# Mutating a minibinder against a phage head-tail adapter protein

The target is a phage head-tail adapter protein from Bacillota.

Target sequence: MRYDTPIFFQKIEHGAYDAATGNYGPQTISETRRMASVFDTGVDMMRLIYGRIEDGSVTAHIQNHYDRAFDRIRIGEKLYKVERARNLRHKQTFVLTEVQE

Starting binder: HFLRDIDQAIRRLAAARGSPEAVAAFKAVLVRLRAEIIAGGGRSARDRRRIRLLNQMYLILTELEEEGEDPAQVAAELQGLLREMRQ

Predicted structure:
């Protein structure tokens, strides 16, 4: 298994409230990079159904535990929410579904 | 017999303490059940949910093989997914 895909744990910070204007400042996003193995969640079972994938999720493995709070994961230009996470002894796995936006 | 087949596979996995033979047998059950759903159309919200959960069970079994997790804990996680399938 190769860990050659960078993934980015994103923490979304809401802007500070500006009482003078009654508005919030711009939202900021911080990222922390981890190298992961990324694959379609159903890849082994989907070999029986050529080109038709109902799952729509991907799985990412990292070789450590990400213990900081985060809101979503970016892979390339796509954003993902965590549907399920498993903490293995020396790894962490995530089942991810793409978010719209 | 869909849910009963999965329940029996989980119990056999636990009884065999996650042996390679029990893992392979469970994976075969998951592949067969997925194929049965697709042969019956596979289009309902329940069918799609079941396919997603079968895929996740298959992944958990692969992770057990690769990482050597506690089979009792894995069986408990698989029972949790089975409960999700009942909904």
């Amino acid at each position: 298994m190769r860990y050659d895909t960078p993934i980015f744990f994103q923490k979304i910070e809401h802007g500070a409230y500006d009482a003078a204007t009654g508005n919030y400042g711009p939202q900021t996003i911080s990222e922390t990079r981890r190298m992961a193995s990324v694959f379609d969640t159903g890849v082994d079972m989907m070999r029986l159904i050529y080109g038709r994938i109902e799952d729509g999720s991907v799985t990412a493995h990292i070789q450590n535990h990400y213990d900081r709070a985060f809101d979503r994961i970016r892979i390339g230009e796509k954003l993902y929410k965590v549907e399920r996470a498993r903490n293995l002894r020396h790894k962490q796995t995530f089942v991810l579904t793409e978010v719209q936006e | 017999h869909f849910l009963r087949d999965i329940d029996q596979a989980i119990r056999r996995l636990a009884a065999a303490r996650g042996s390679p033979e029990a893992v392979a047998a469970f994976k075969a059950v998951l592949v067969r059940l997925r194929a049965e759903i697709i042969a019956g159309g596979g289009r309902s919200a329940r069918d799609r949910r079941r396919i997603r959960l079968l895929n996740q069970m298959y992944l958990i079994l692969t992770e057990l093989e690769e990482e050597g997790e506690d089979p009792a804990q894995v069986a408990a996680e698989l029972q949790g997914l089975l409960r999700e399938m009942r909904q």

All structures and effects on binding here are computational predictions, not measurements.

## Candidate 1

The binder takes R34->Y, L53->I, Y58->F and E77->F. R34 lies against target M45 and I49, L53 grazes target R84, Y58 meets target D44 and M45, and E77 pairs with target R86. Predicted binding is much weaker, and the starting design remains the parent. The complex cannot be placed reliably; losing the salt bridge may contribute, but no mutation is isolated.

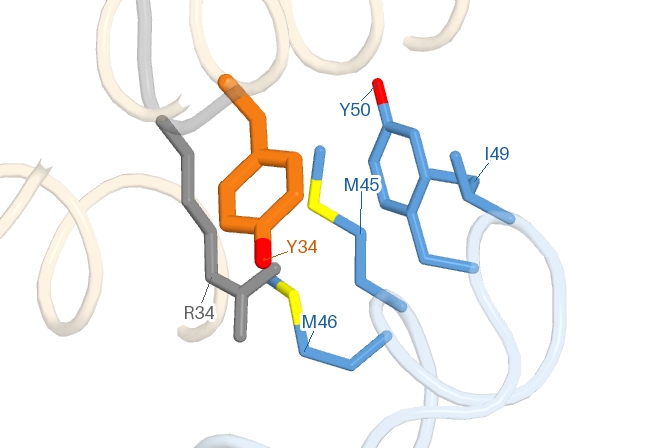
R34->Y beside target M45, M46, I49 and Y50, with the old side chain gray, the new one orange and target residues blue. These views use one predicted model apiece and draw its polar contacts as dashes; the text follows the consensus of the predictions, so the two can differ.

## Candidate 2

R52->T and L59->M alter helix 3, where R52 touches target D55 and L59 rests on target F39 and T59. The candidate ranks worse, with an uncertain pose. Flexible methionine may fit this patch less well than leucine, or threonine may fall short of the aspartate.

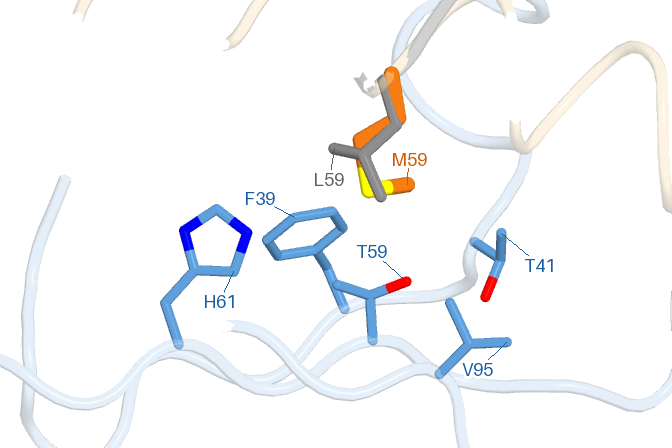
L59->M near target F39, T59 and H61.

## Candidate 3

R52->Y replaces the arginine beside target D55, and I60->G removes a side chain lying against target R86. The predicted effect is strongly negative. No dependable pose emerges, but glycine plausibly costs both packing and helix stability.

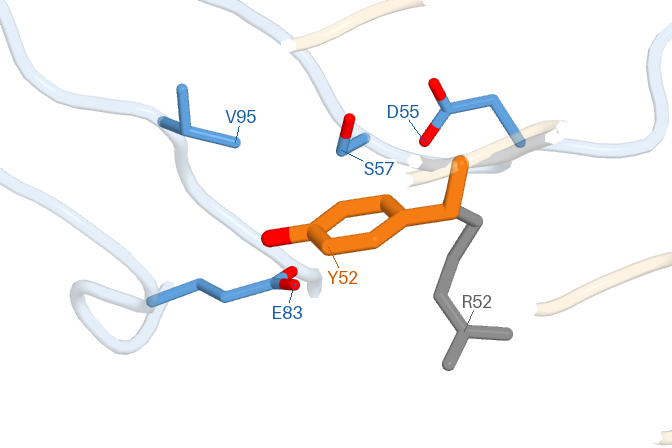
R52->Y overlaid on the parent's pose, near target D55, S57 and E83.

## Candidate 4

Next come L54->D and E63->A. L54 only brushes target M45, whereas E63 hydrogen-bonds to target H61, pairs with R86 and touches L88 and T93. The pair is predicted to be deleterious, and the docking is unresolved. Alanine cannot make glutamate's polar bonds, though a new charge beside methionine could also hurt.

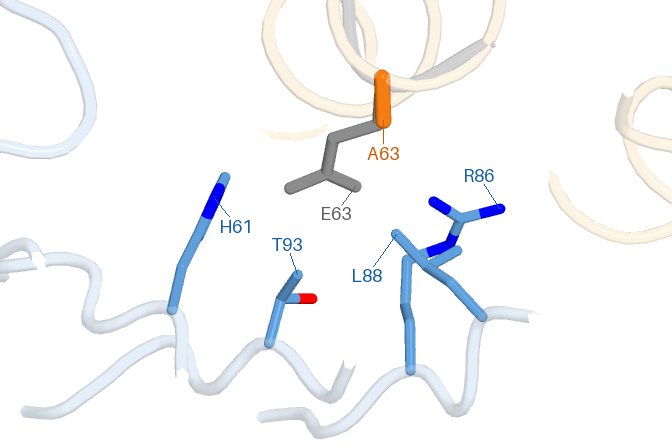
E63->A overlaid on the parent's pose, with target H61, R86, L88 and T93.

## Candidate 5

L81->I and E84->Q change helix 4 residues that meet target R84, through packing and a salt bridge respectively. The predicted effect is neutral, so the parent stays. I81 keeps the packing and Q84 hydrogen-bonds to the arginine, while binder V31 gains target I49 and binder R52 pairs with target E83. A charge at position 84 seems dispensable here.

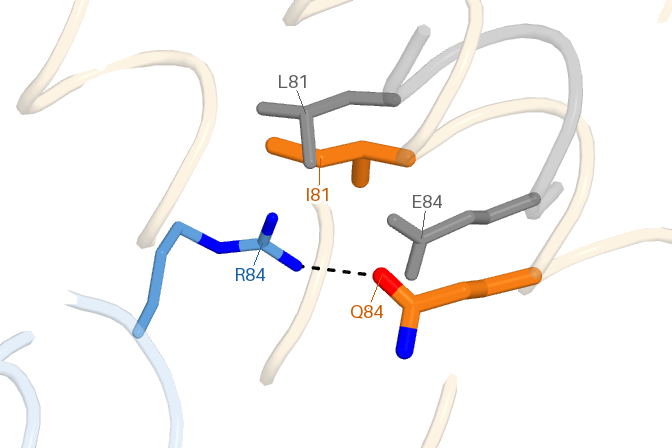
L81->I and E84->Q around target R84.

## Candidate 6

V31->E changes a helix 2 residue at the edge of target M45 and L48, and L59->T changes the contact with target F39 and T59. This candidate is predicted to bind more weakly. Its pose is unreliable, but both mutations put polar groups against largely nonpolar surface, a likely cost.

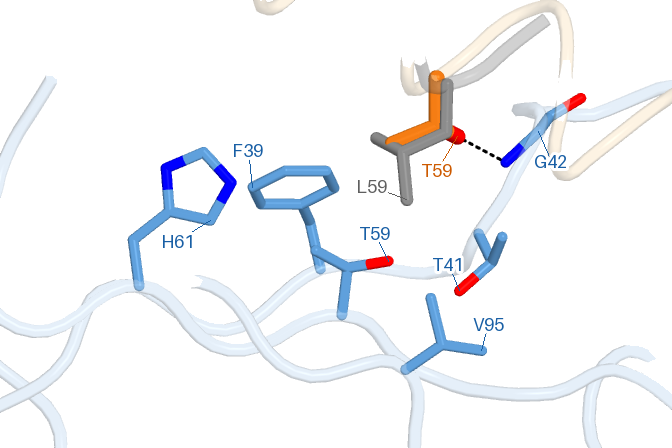
L59->T near target F39, T41, T59 and V95.

## Candidate 7

R43->L and E67->N fall in binder loops. R43 has no persistent target contact; E67 touches target L88 and forms a salt bridge with K91. Predicted binding is essentially unchanged, and neither is kept. L43 makes no lasting contact and N67 retains only L88, suggesting that this salt bridge contributes little.

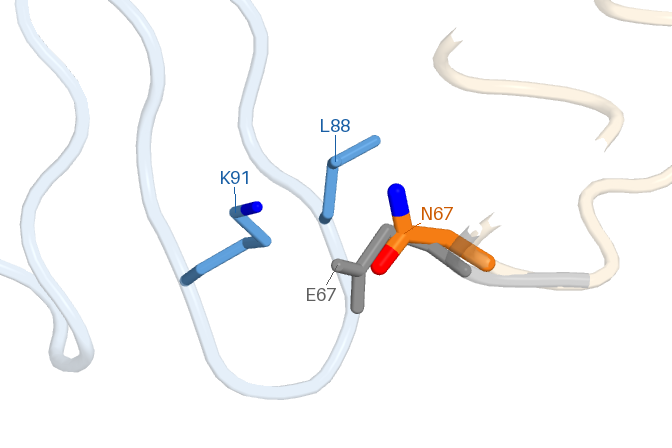
E67->N beside target L88 and K91.

## Candidate 8

Q56->D and E63->H both affect helix 3. Q56 hydrogen-bonds to target E83 and R84, and E63 engages target H61, R86, L88 and T93. The candidate ranks far worse, without a trustworthy pose. Aspartate may be repelled by target E83, and histidine offers R86 no negative charge.

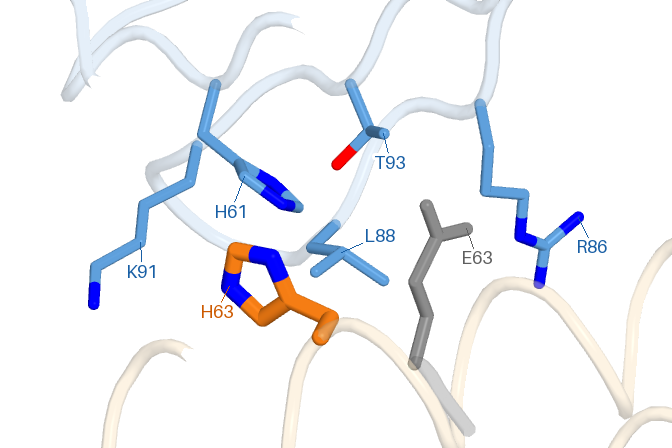
E63->H among target H61, R86, L88 and T93.

## Candidate 9

The mutations are L30->W, R52->K, Q56->N and L81->D. L30 skims target M45, R52 meets target D55, Q56 bonds to target E83 and R84, and L81 leans on that arginine. Together they are predicted to be highly deleterious. With the docking uncertain, I can only suspect that asparagine is too short or that aspartate disrupts helix 4 packing.

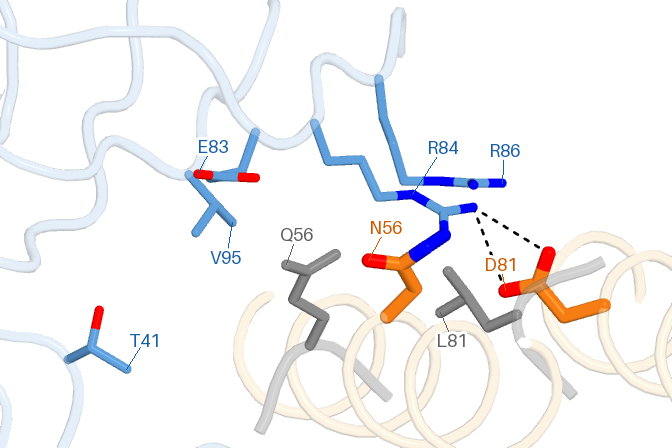
Q56->N and L81->D near target E83, R84 and R86.

## Candidate 10

R52->Y, L59->Y, I60->W and E63->H put rings along helix 3. The old residues contact, in order, target D55, the F39/T59 patch, R86 and the site around H61. Predicted binding is far weaker, and no clear pose survives. Crowding is a plausible cause, as is losing the E63 carboxylate.

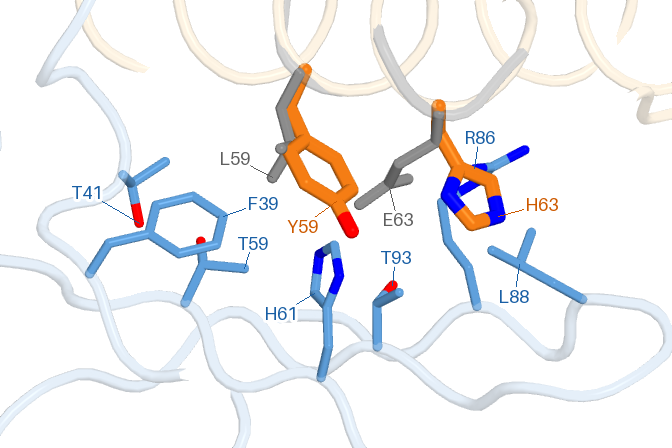
E63->H and L59->Y overlaid on the parent's pose, near target F39, T59, H61 and R86.

## Candidate 11

L3->F changes a helix 1 residue with no stable target contact, and R34->Y revisits the position over target M45 and I49. The candidate ranks far better and becomes the parent. Y34 keeps those contacts, binder V31 settles against the same residues, and binder N55 reaches target T41.

An aromatic ring probably suits this hydrophobic patch better than arginine, although F3 could help indirectly. Candidate 1 also carried Y34, so its penalty likely came from the accompanying mutations.

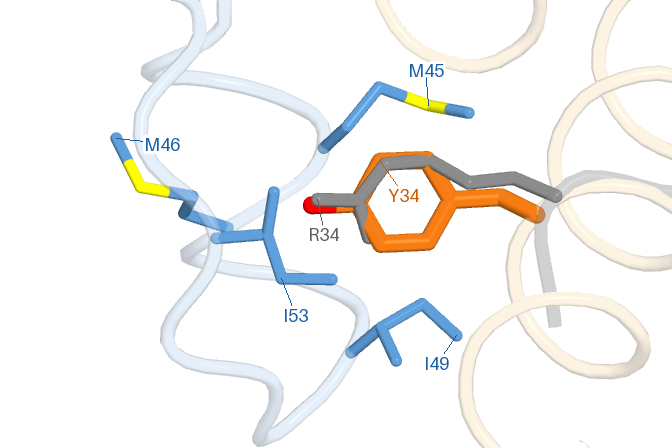
R34->Y against target M45, M46, I49 and I53.

## Candidate 12

This candidate combines R17->N, I38->V, M57->S and E66->D. Only I38, on helix 2, steadily touches the target, at I53. Predicted binding is stronger, and all four carry forward.

V38 meets target G51 as well as I53, while the other three still lack steady contacts. Binder N55 trades packing against target M45 for D55, which binder R52 releases. The smaller valine may let this target loop sit closer, but its contribution is not isolated.

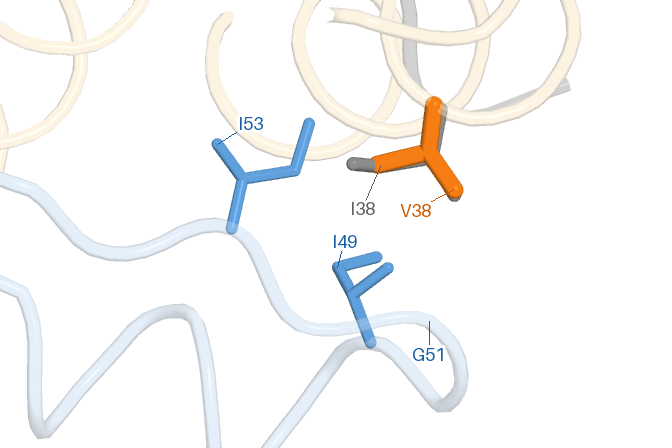
I38->V beside target I49, G51 and I53.

## Candidate 13

E65->Q and G68->P change the end of helix 3 and the following loop, where neither residue holds a target contact. The pair is predicted to be neutral and is set aside. Binder E67 gains a hydrogen bond to the target H90 backbone but loses its L88 packing and K91 salt bridge, changes that may cancel.

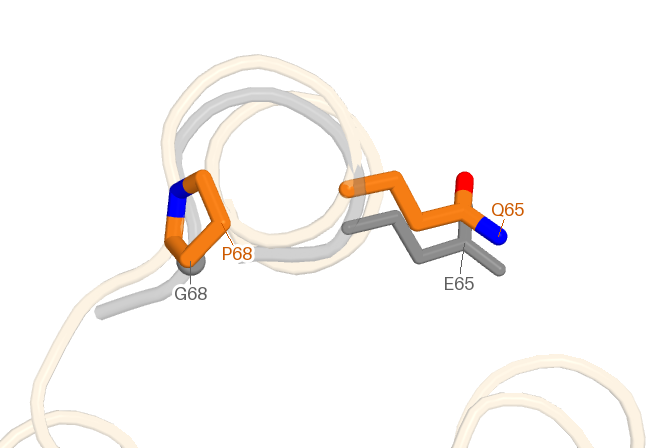
G68->P and E65->Q, with no target residue near enough to draw.

## Candidate 14

N55->R replaces a residue that nestles against target G42 and hydrogen-bonds to D55; E69->V replaces one that pairs with target R86 and touches L88. The candidate is predicted to bind much more weakly, and its placement is uncertain. Arginine may be too large for this spot, and valine cannot form the salt bridge.

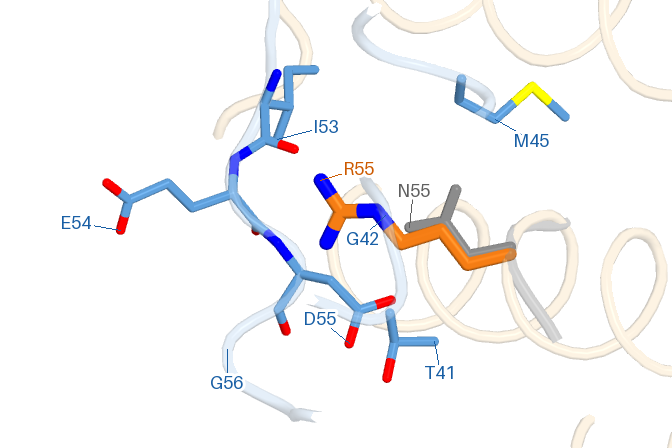
N55->R overlaid on the parent's pose, near target T41, G42, M45 and D55.

## Candidate 15

Here the binder receives L30->W, Y34->S, I60->V and E69->F. L30 grazes target M45, while Y34 covers target M45 and I49 and hydrogen-bonds to the I53 backbone. I60 and E69 both meet target R86. The predicted effect is sharply negative, with no reliable docking. Serine would uncover the hydrophobic patch and phenylalanine would remove a salt bridge; either could matter.

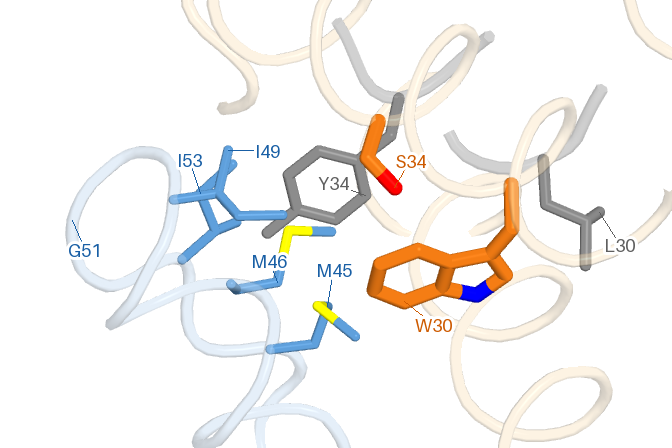
Y34->S and L30->W near target M45, I49 and I53.

## Candidate 16

Y34->M and Q56->H change the tyrosine over target M45 and I49 and the glutamine contacting target E83, R84 and V95. The result ranks much worse. M34 keeps that packing but loses the bond to the target I53 backbone, H56 retains only target V95, and binder N55 stops packing against target D55. Since much of the nonpolar contact survives, the missing hydrogen bonds are the likelier cause.

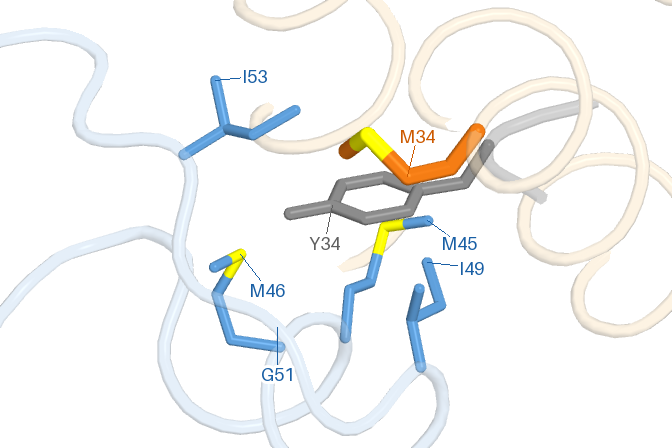
Y34->M beside target M45, I49 and I53.

## Candidate 17

L64->M and G68->P alter residues around the end of helix 3, neither in steady contact with the target. They are predicted to be beneficial, and both are kept.

The new side chains make no lasting contacts themselves. Instead, binder D66 takes over the target K91 salt bridge from E67, which now hydrogen-bonds to the target R89 and H90 backbones. Proline may help shape the loop, but it gave no net gain in candidate 13, so M64 or retaining E65 probably matters too.

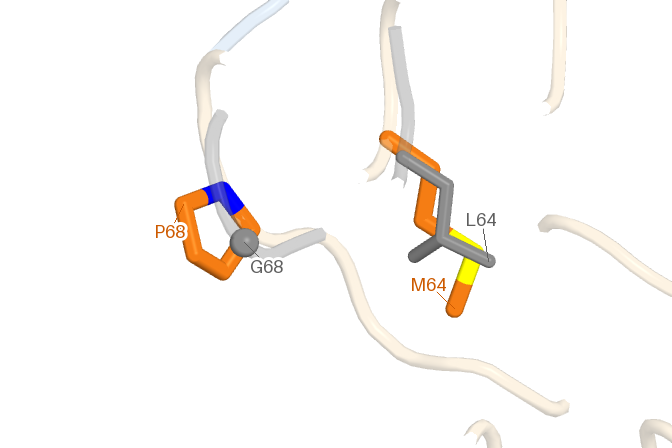
L64->M and G68->P, with no target residue within drawing range.

## What the target wants from a binder

The best design is candidate 17, with a confidently modelled interface and far stronger predicted binding than the start. It carries L3->F, R17->N, R34->Y, I38->V, M57->S, L64->M, E66->D and G68->P.

Final binder: HFFRDIDQAIRRLAAANGSPEAVAAFKAVLVRLYAEIVAGGGRSARDRRRIRLLNQSYLILTEMEDEPEDPAQVAAELQGLLREMRQ

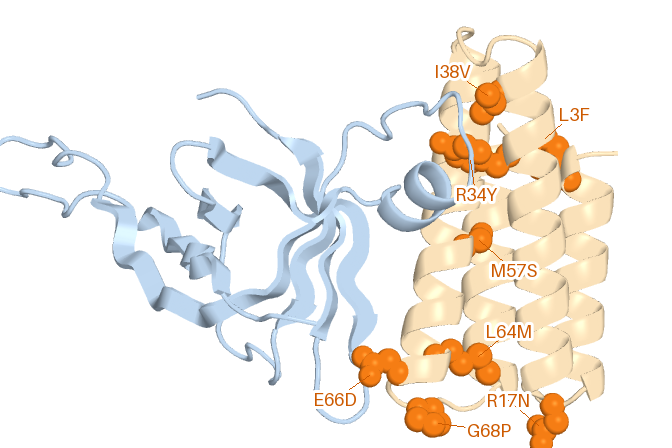
The final complex, with the target pale blue, the binder pale orange and mutated side chains as orange spheres.

The predictions favor hydrophobic cover for target M45, L48, I49 and I53, supplied by binder V31, Y34, V38, I51 and Y58. Along helix 3, they favor leucine at 59 against target F39 and T59, and isoleucine at 60 against target R86. Binder N55 and Q56 supply hydrogen bonds to target D55, E83 and R84.

The target's basic residues suit acidic partners: binder E63, E69 and E77 around R86, and D66 at K91, with E67 bonding to the neighboring backbone. Binder position 84 tolerates glutamine.

Mutations always came in groups, so individual assignments remain inferences. With that caveat, the predictions argue against removing the carboxylates around target R86, replacing binder N55 or Q56, putting polar groups on the hydrophobic contacts, or crowding helix 3 with large rings.